# Designing a minibinder against a RinA family phage transcriptional regulator

The target is a RinA family phage transcriptional regulator from Bacillota; the chain used here may be only one domain of it.

Target sequence: MSEDRKRDNRFRTVEKLLYIHHDCEKTRYPQLDKAIDRIRDDKYYPIIEMRYFRKMKMDEIIEKLPYSRKTVYDKRNKLIDRIIDVMYADDIMKEIMETKKDA

The binder is a 79-residue minibinder with three helices joined by loops.

Starting binder sequence: SSASYDEVYEAGEELLEEMIESGEIDLSEAFDPAVQQAFAQRLFRRLRDKFPGRSDAQLMSIARDQAMQTFVDYLARQA

Predicted starting complex, target first:
């Protein structure tokens, strides 16, 4: 499986997990909680809260925040990437080590 | 045929459905690291049978990613 497809799968998985996280105790996941704590003080954190916890559509978020559409999407994507880095840290490290070996 | 994303995804769904029907898995513990690892190890064995030309390390990495995706997708459908 290519690295781009693997990242896309992880991105979609994190989105779904964030979306259900707030409403369901069954989705308690310490690494997700850790990742959310690490981004909570980011200037753009409200995008995550509005999109996934408050269930707002992107157009509604863009209307309410003082940022361009491009900025809202770019920053949402970068915050999700930071969550991926925390949740998949061990797997990413192993993938990096495998790439350096020149199998 | 090539080891497609669809075949890995379907294997994950089949395994989860079987384990739920048999009572082997409790979704209240879906994100317990031990539960995730046990599911991934079972999925890995199934993937090894399906894709005998791939390394164990590659298949185990695939199985770990798929385990998370499978549980999350199932829970999202319930919500």
């Amino acid at each position: 499986m290519s690295e781009d497809r693997k990242r896309d799968n992880r991105f979609r998985t994190v989105e779904k997990l964030l979306y259900i996280h707030h409403d369901c105790e069954k989705t308690r996941y310490p690494q997700l909680d850790k990742a959310i704590d690490r981004i909570r003080d980011d200037k753009y954190y409200p995008i995550i809260e509005m999109r996934y916890f408050r269930k707002m559509k992107m157009d509604e978020i863009i209307e309410k925040l003082p940022y361009s559409r491009k900025t809202v999407y770019d920053k949402r994507n970068k915050l999700i990437d930071r969550i991926i880095d925390v949740m998949y840290a061990d797997d990413i490290m192993k993938e990096i080590m495998e790439t350096k070996k020149d199998a | 045929s090539s080891a497609s994303y669809d075949e890995v995804y379907e294997a994950g769904e089949e395994l989860l459905e079987e384990m739920i029907e048999s009572g082997e898995i409790d979704l209240s513990e879906a994100f317990d690291p031990a539960v995730q690892q046990a599911f991934a190890q079972r999925l890995f064995r199934r993937l090894r049978d399906k894709f005998p030309g791939r390394s164990d390390a590659q298949l185990m990495s695939i199985a770990r990613d798929q385990a998370m995706q499978t549980f999350v997708d199932y829970l999202a459908r319930q919500a």

The site lies mainly on two helical stretches of the target. One runs from Arg5 to Lys26 and is rich in positive charge, with Arg5, Lys6, Arg10, Lys16 and Lys26 alongside the less polar Leu17 and Ile20. The other, from Tyr88 to Glu98, mixes the acidic Asp91, Glu95 and Glu98 with the basic Lys94. Met1 and Tyr29, both in loops, complete the surface.

In the starting model, helix 3 of the binder supplied most of the contacts. Its Arg64 formed a salt bridge with target Asp91, though close to the like-charged Lys94. Asp65 paired with Arg10, near the acidic Asp91 and Glu95, and Asp73 paired with Lys16. Met68 lay against Tyr29, and Val72 against Thr13, Lys16 and Leu17. From elsewhere in the binder, Tyr5 on helix 1 contacted Arg5 and Asn9, and Phe31 in a loop contacted Leu17, Thr27 and Tyr29.

Every structure and every outcome below was computed by a structure prediction model; nothing was measured in the laboratory. Each design was compared with the running best, meaning the best design found up to that point.

1. Tyr5Asp, a single mutation on helix 1, was predicted to be beneficial, and it was carried forward into the running best. The original tyrosine lay against target Arg5 and Asn9. Aspartate gave up the contact with Asn9 but formed a salt bridge with Arg5. The likely reason is charge: a small acidic side chain can pair with arginine in a way that a neutral tyrosine cannot.

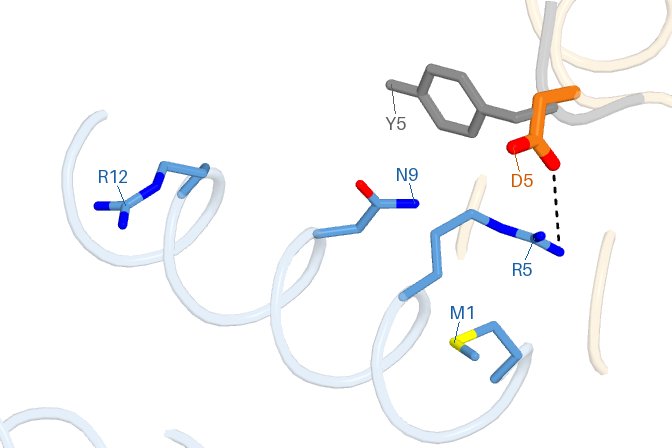
Close-up of Tyr5Asp, with the old side chain in gray, the new one in orange and target residues Met1, Arg5, Asn9 and Arg12 in blue. Only one of the repeated predictions is pictured each time, with dashes for its possible hydrogen bonds; the text goes by what most predictions agree on, which may be fewer bonds.

2. Asp5Tyr, Asp32Gln and Arg64His together underperformed the running best in silico and were not kept. Tyr5 regained contact with Asn9 and also reached Met1, but its salt bridge with Arg5 was gone. On helix 3, His64 made only marginal contact with Asp91, where Arg64 had formed a salt bridge. Residue 32, in a loop, had no steady target contact in either form. Since the first design tested position 5 alone, undoing that mutation probably explains part of the loss; the share due to Arg64His cannot be separated.

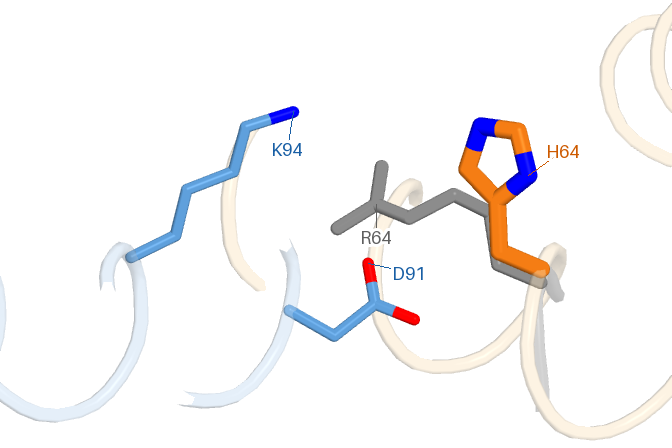
Close-up of Arg64His, with target residues Asp91 and Lys94.

3. Asp5Asn, Ala57Ser and Arg64Lys were, as a set, predicted to impair binding, so the running best stayed as it was. Asn5 only grazed Met1 and Arg5, with no salt bridge. Lys64 kept the pairing with Asp91, and Ser57 gained a hydrogen bond to Glu98 where alanine had made slight contact. The new hydrogen bond evidently did not rescue the set. Asparagine is close to aspartate in size but carries no charge, which may be why it held Arg5 less well.

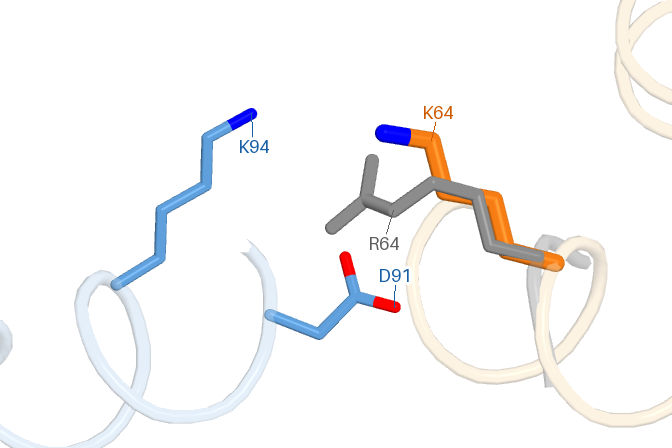
Close-up of Arg64Lys, with target residues Asp91 and Lys94.

4. Asp5Phe, Phe31Leu and Asp73His formed a combination that the calculation strongly disfavored, and it was dropped. The model could not place this variant with confidence, so its new contacts are unknown. What was put at risk is clearer: the salt bridge from Asp5 to Arg5, the contacts of Phe31 with Leu17 and Tyr29, and the salt bridge from Asp73 to Lys16. Replacing two acidic side chains that faced basic residues may have contributed, but the three effects cannot be told apart.

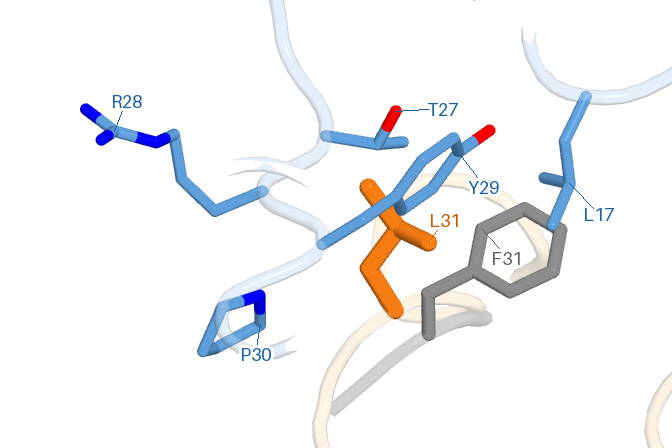
Close-up of Phe31Leu, the variant laid onto the earlier design's pose, with target residues Leu17, Thr27, Arg28, Tyr29 and Pro30.

5. Ala3Trp, Arg64Asn and Ala76Ile had a large negative predicted effect, and the running best was retained. Ala3, in the loop before helix 1, had no steady contact with the target, while Ala76 on helix 3 lightly touched Ile20. Arg64 had the most to lose, because asparagine has no charge to offer Asp91. That is a plausible contributor, though the pose was too uncertain to show how any of the new side chains sat.

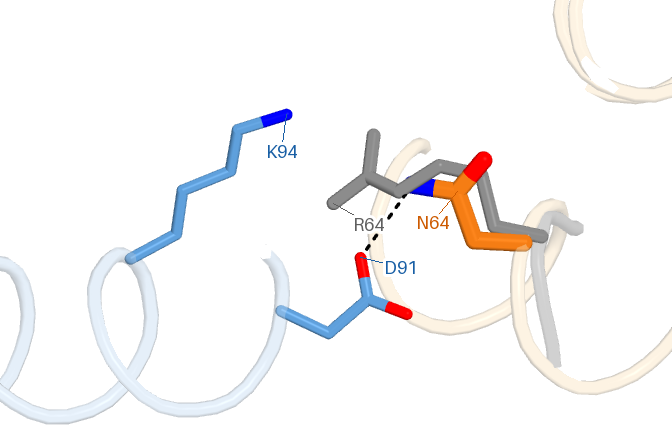
Close-up of Arg64Asn, with target residues Asp91 and Lys94.

6. Asp5Val, Ser28Leu and Met68Tyr were predicted to be strongly deleterious in combination and were not carried forward. Asp5 had been paired with Arg5, Ser28 had sat at the edge of Lys26 and Thr27, and Met68 had been lying against Met87 in the running best. No reliable arrangement emerged for the replacements. Valine cannot form a salt bridge with Arg5, which may account for some of the drop, but the roles of Leu28 and Tyr68 remain unresolved.

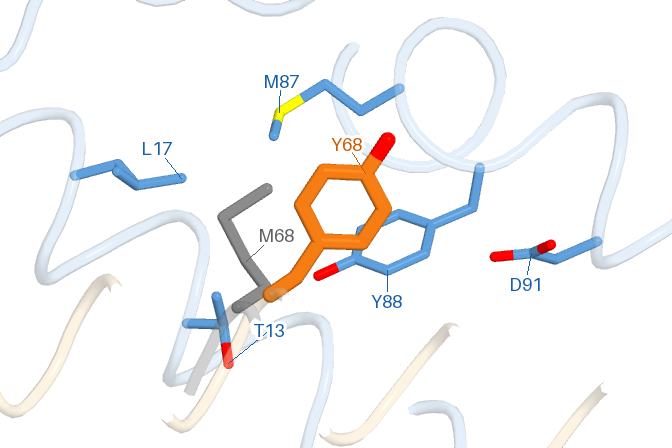
Close-up of Met68Tyr, with target residues Thr13, Leu17, Met87, Tyr88 and Asp91.

7. Ser2Trp, Ser61Ala and Ala76Leu were disfavored by the calculation, leaving the running best unchanged. Trp2 settled against Met1, and Leu76 made fuller contact with Lys16 and Ile20 than alanine had. Nearby, Met68 gained Thr13 and Leu75 gained Thr27, while Val72 lost Thr13. Ala61 gave up the slight contacts that Ser61 had made with Lys6 and Glu95. More nonpolar contact therefore did not bring a better prediction, and the contacts alone do not explain why.

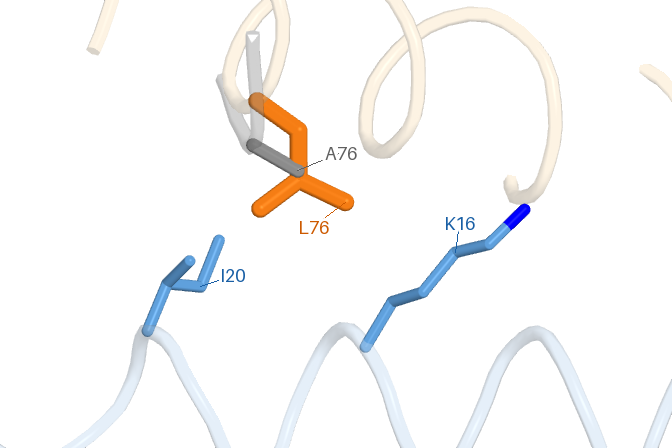
Close-up of Ala76Leu, with target residues Lys16 and Ile20.

8. Ser2Asp, Asp32Ser and Gln78Arg together outperformed the running best in silico and replaced it. None of the three new side chains made steady contact with the target; Ser2 had only brushed Arg5 beforehand. The one recorded gain was at Asp5, which now also lay against Met1. The interface offers little explanation for the improvement, and no single mutation can be given the credit.

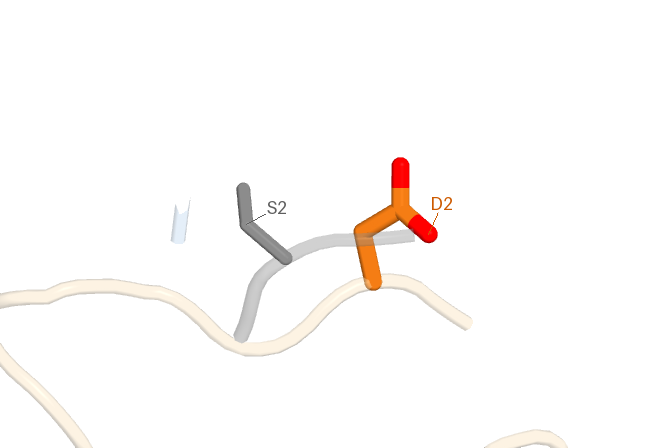
Close-up of Ser2Asp, the old binder laid onto the new pose, with no target residue close enough to be drawn.

9. Ser28Asn, Phe31Trp and Asp65Asn produced a design predicted to be much worse than the running best, and it was set aside. Phe31 had been lying against Leu17, Lys26, Thr27 and Tyr29, and Asp65 had held a salt bridge with Arg10. The variant's pose was too uncertain to read. Asn65 lacks the charge needed to pair with Arg10, a reasonable suspect, but the larger aromatic ring at position 31 may also have mattered.

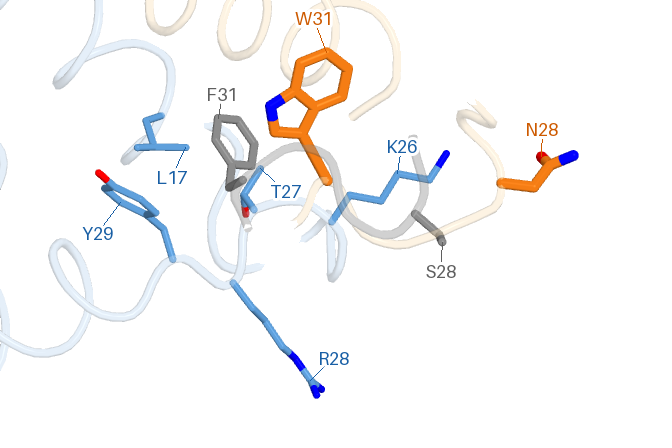
Close-up of Phe31Trp and Ser28Asn, the variant laid onto the earlier design's pose, with target residues Leu17, Lys26, Thr27, Arg28 and Tyr29.

10. Ala3Leu, Gln69Ala and Ala76Glu had a positive predicted effect as a set, and all three entered the running best. The backbone of Leu3 now formed a hydrogen bond to Arg5. Glu76 lay against Lys16 and Ile20, where alanine had only touched Ile20, and Ala69 kept a slight contact with Thr13 but not with Asn9. Asp5 exchanged its contact with Met1 for a hydrogen bond to Asn9. An acidic side chain beside Lys16 is a sensible charge match and may have helped, although the set was not taken apart.

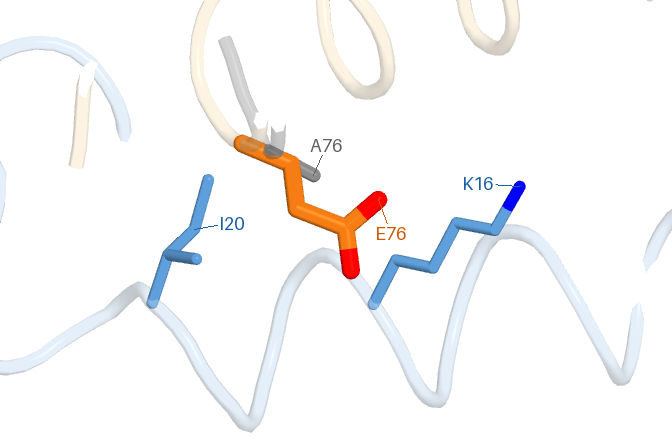
Close-up of Ala76Glu, with target residues Lys16 and Ile20.

11. Ala11Ile, tested alone on helix 1, was predicted to be deleterious, so alanine stayed. Neither side chain made steady contact with the target. The only listed change was elsewhere: Asp5 lost its hydrogen bond to Asn9. Because isoleucine is much bulkier than alanine, it may have disturbed the binder itself, but the contacts do not establish this.

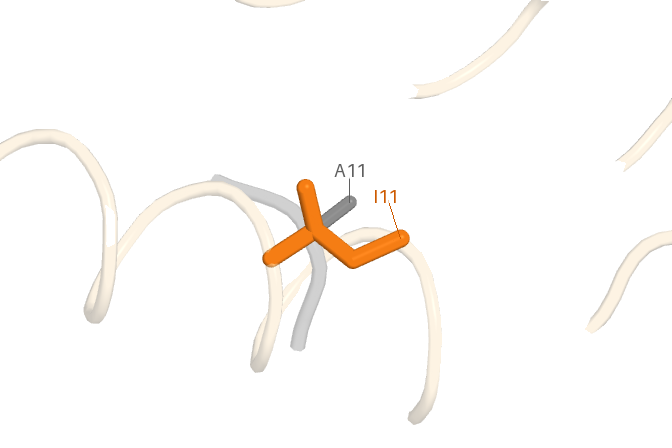
Close-up of Ala11Ile, with no target residue close enough to be drawn.

12. Ser22Ala, Ala30Leu and Gln58Glu were favored by the calculation as a group and became part of the running best. Positions 22 and 30 had no steady target contact before or after. On helix 3, Glu58 formed a hydrogen bond to the backbone of Met1, which Gln58 had merely grazed, and Ile62 also came to lie against Met1. Asp5 lost some contact with Arg5 and its hydrogen bond to Asn9. The firmer hold on Met1 may have outweighed those losses, but the set leaves individual contributions open.

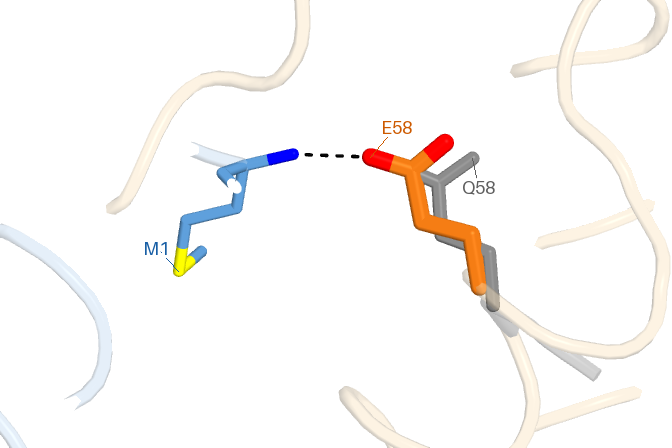
Close-up of Gln58Glu, with target residue Met1.

13. Met68Ser, Val72Trp and Glu76Asp were together predicted to impair binding severely, and none was kept. All three positions faced the target from helix 3: Met68 lay against Tyr29, Val72 against Thr13, Lys16 and Leu17, and Glu76 against Lys16 and Ile20. The replacements could not be positioned confidently. Tryptophan is far larger than valine and may not have fitted in the same space, while serine offers much less nonpolar surface than methionine.

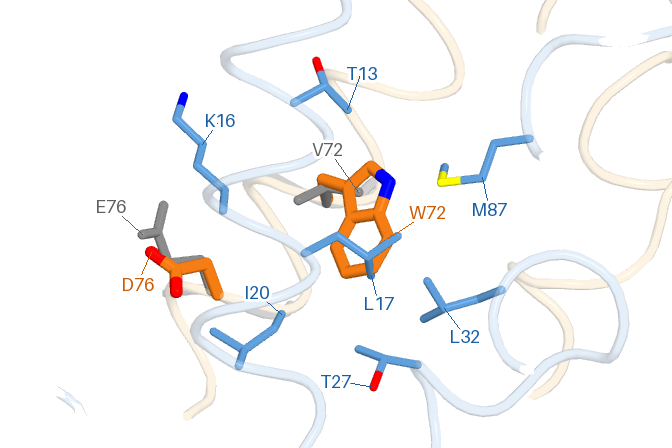
Close-up of Val72Trp and Glu76Asp, the variant laid onto the earlier design's pose, with target residues Thr13, Lys16, Leu17, Ile20, Thr27, Leu32 and Met87.

14. Ser1Asn, Leu27Ala and Met68Leu were predicted to be essentially neutral, and the running best was left as it stood. Leu68 kept the contact with Tyr29 and added Thr13, while Val72 let go of Thr13. Ser61 lost a hydrogen bond to Lys6, and Ala27 no longer brushed Lys26. Asn1, like Ser1, had no steady target contact. Leucine and methionine are both nonpolar and similar in size, which probably explains why the swap at position 68 was tolerated.

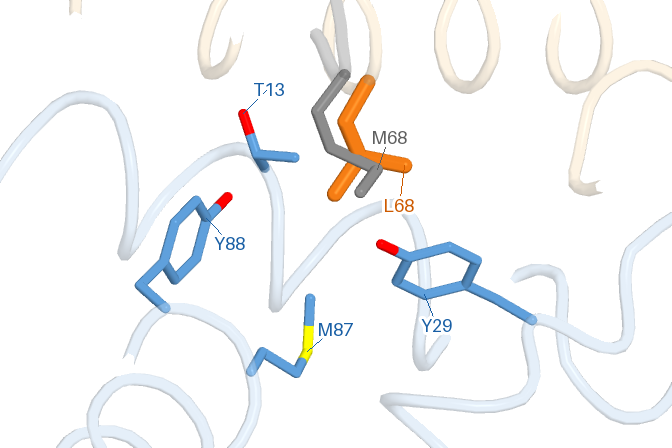
Close-up of Met68Leu in the design with Ser1Asn and Leu27Ala, with target residues Thr13, Tyr29, Met87 and Tyr88.

15. Asp2Pro, Ser28Glu and Met68Leu gave a design that performed about as well as the running best in silico, so no change was adopted. Leu68 again lay against both Thr13 and Tyr29, and Val72 again lost Thr13. Positions 2 and 28 made no steady target contact in either form, although Phe31 gained a contact with target Arg28. One nonpolar side chain probably substituted for another at position 68 with little net effect.

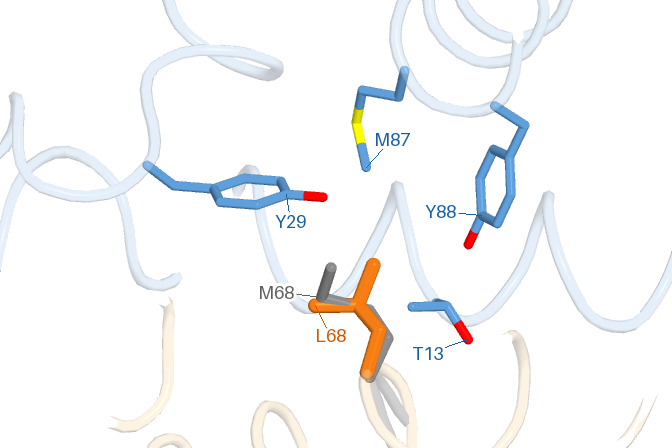
Close-up of Met68Leu in the design with Asp2Pro and Ser28Glu, with target residues Thr13, Tyr29, Met87 and Tyr88.

16. Arg54Tyr, Asp65Val and Ala69Asn had a strongly negative predicted effect, and the running best was kept. Arg54 had barely reached Met1, and Ala69 had barely reached Thr13. Asp65 was the more substantial contact, lying against Arg10 and forming a salt bridge with it. Valine cannot make that salt bridge, so its loss probably contributed. With no trustworthy pose, the effects of Tyr54 and Asn69 stay unknown.

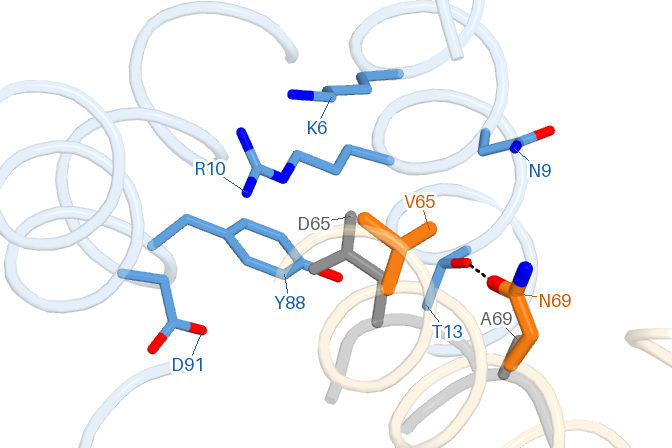
Close-up of Asp65Val and Ala69Asn, with target residues Lys6, Asn9, Arg10, Thr13, Tyr88 and Asp91.

17. Leu3Ser, Arg64Val and Ala69Arg underperformed the running best in silico and were discarded. Ser3 lost the backbone hydrogen bond to Arg5. Val64 lost the salt bridge with Asp91 but found nonpolar neighbors in Met93, Ile96 and Met97. Arg69 touched Asn9 and Thr13 only lightly. Around Met1, the hydrogen bond from Glu58 and the contact from Ile62 both disappeared, though Asp5 gained a contact there. The new nonpolar contacts at position 64 apparently did not make up for the polar ones lost across the interface.

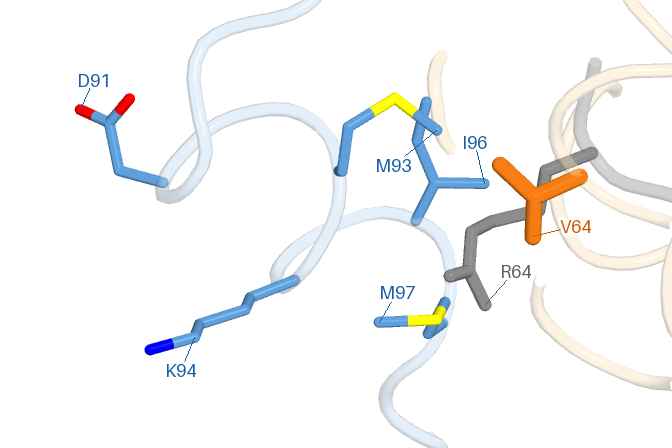
Close-up of Arg64Val, with target residues Asp91, Met93, Lys94, Ile96 and Met97.

18. Asp49Ala, Glu58Gln and Asp65Glu were predicted to be strongly deleterious as a set, and the running best was unchanged. Asp49, on helix 2, had no steady target contact. Glu58 had been hydrogen bonded to the backbone of Met1, and Asp65 had been paired with Arg10. The pose was not reliable enough to show what replaced them. Glutamate keeps the negative charge of aspartate but is longer, so a poorer fit near Arg10 is possible; the loss of Glu58 is another candidate.

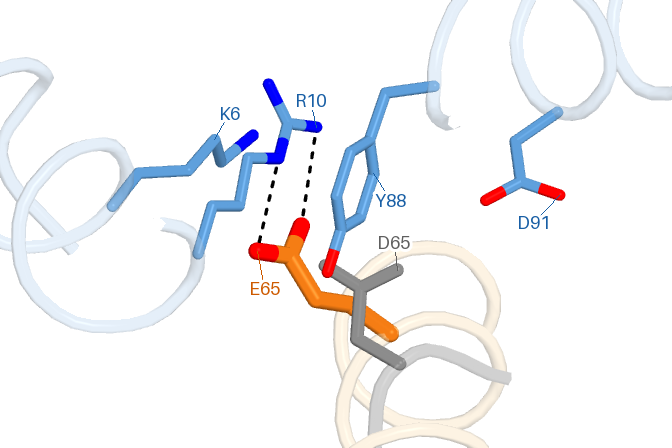
Close-up of Asp65Glu, with target residues Lys6, Arg10, Tyr88 and Asp91.

The best design overall was therefore the one reached with Ser22Ala, Ala30Leu and Gln58Glu, on top of the mutations carried forward earlier. It was predicted to be far better than the starting binder, and its modelled interface was confident.

Final binder sequence: SDLSDDEVYEAGEELLEEMIEAGEIDLSELFSPAVQQAFAQRLFRRLRDKFPGRSDAELMSIARDQAMATFVDYLERRA

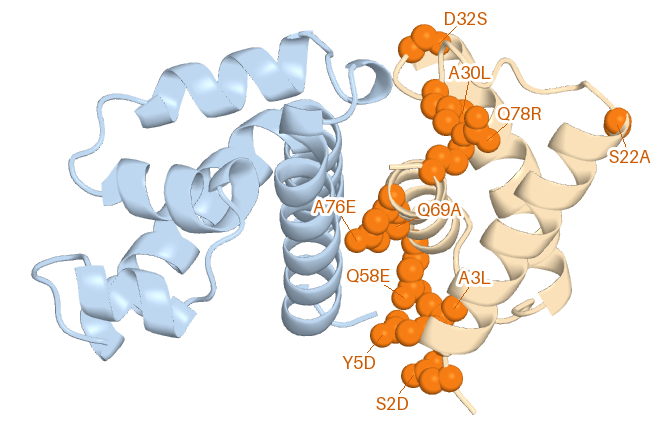
The whole final complex, with the target in pale blue, the binder in pale orange and the side chains that differ from the start shown as orange spheres.

What this target wants from a binder, according to these predictions, is acidic side chains placed against its basic helix, with a few well-fitted nonpolar contacts between them. Position 5 has the clearest support: aspartate, facing target Arg5, was favored over tyrosine when tested alone, and designs carrying asparagine, phenylalanine or valine there all fell behind. Aspartate is also the favored choice at position 65, opposite Arg10. Asparagine, valine and even glutamate appeared there only in much weaker designs, so charge alone may not be enough, though each had companions. Asp73 pairs with Lys16, and its one replacement, histidine, came in a poor set. Glutamate at position 76 suits the neighborhood of Lys16, and glutamate at position 58 suits the backbone of Met1; both arrived in improved sets, so their individual value is not proven.

Position 64 faces the opposite charge. Arginine pairs with Asp91 despite the nearby Lys94, and no design replacing it, whether with histidine, lysine, asparagine or valine, was an improvement. The nonpolar positions call for fit rather than bulk. Phenylalanine at 31 sits among Leu17, Lys26, Thr27 and Tyr29, and neither leucine nor tryptophan appeared there in a successful design. Position 68 accepts methionine or leucine, while tyrosine and serine came only in much weaker sets. Valine at 72 fits against Thr13, Lys16 and Leu17, and tryptophan there is a risk.

The predictions favor avoiding three things: removing charges that face an oppositely charged target residue, adding bulk where the fit is already close, and assuming that more contacts mean a better binder. Residues away from the interface deserve care too. Isoleucine at position 11 was unfavorable on its own without touching the target, and one improved set changed almost nothing at the interface.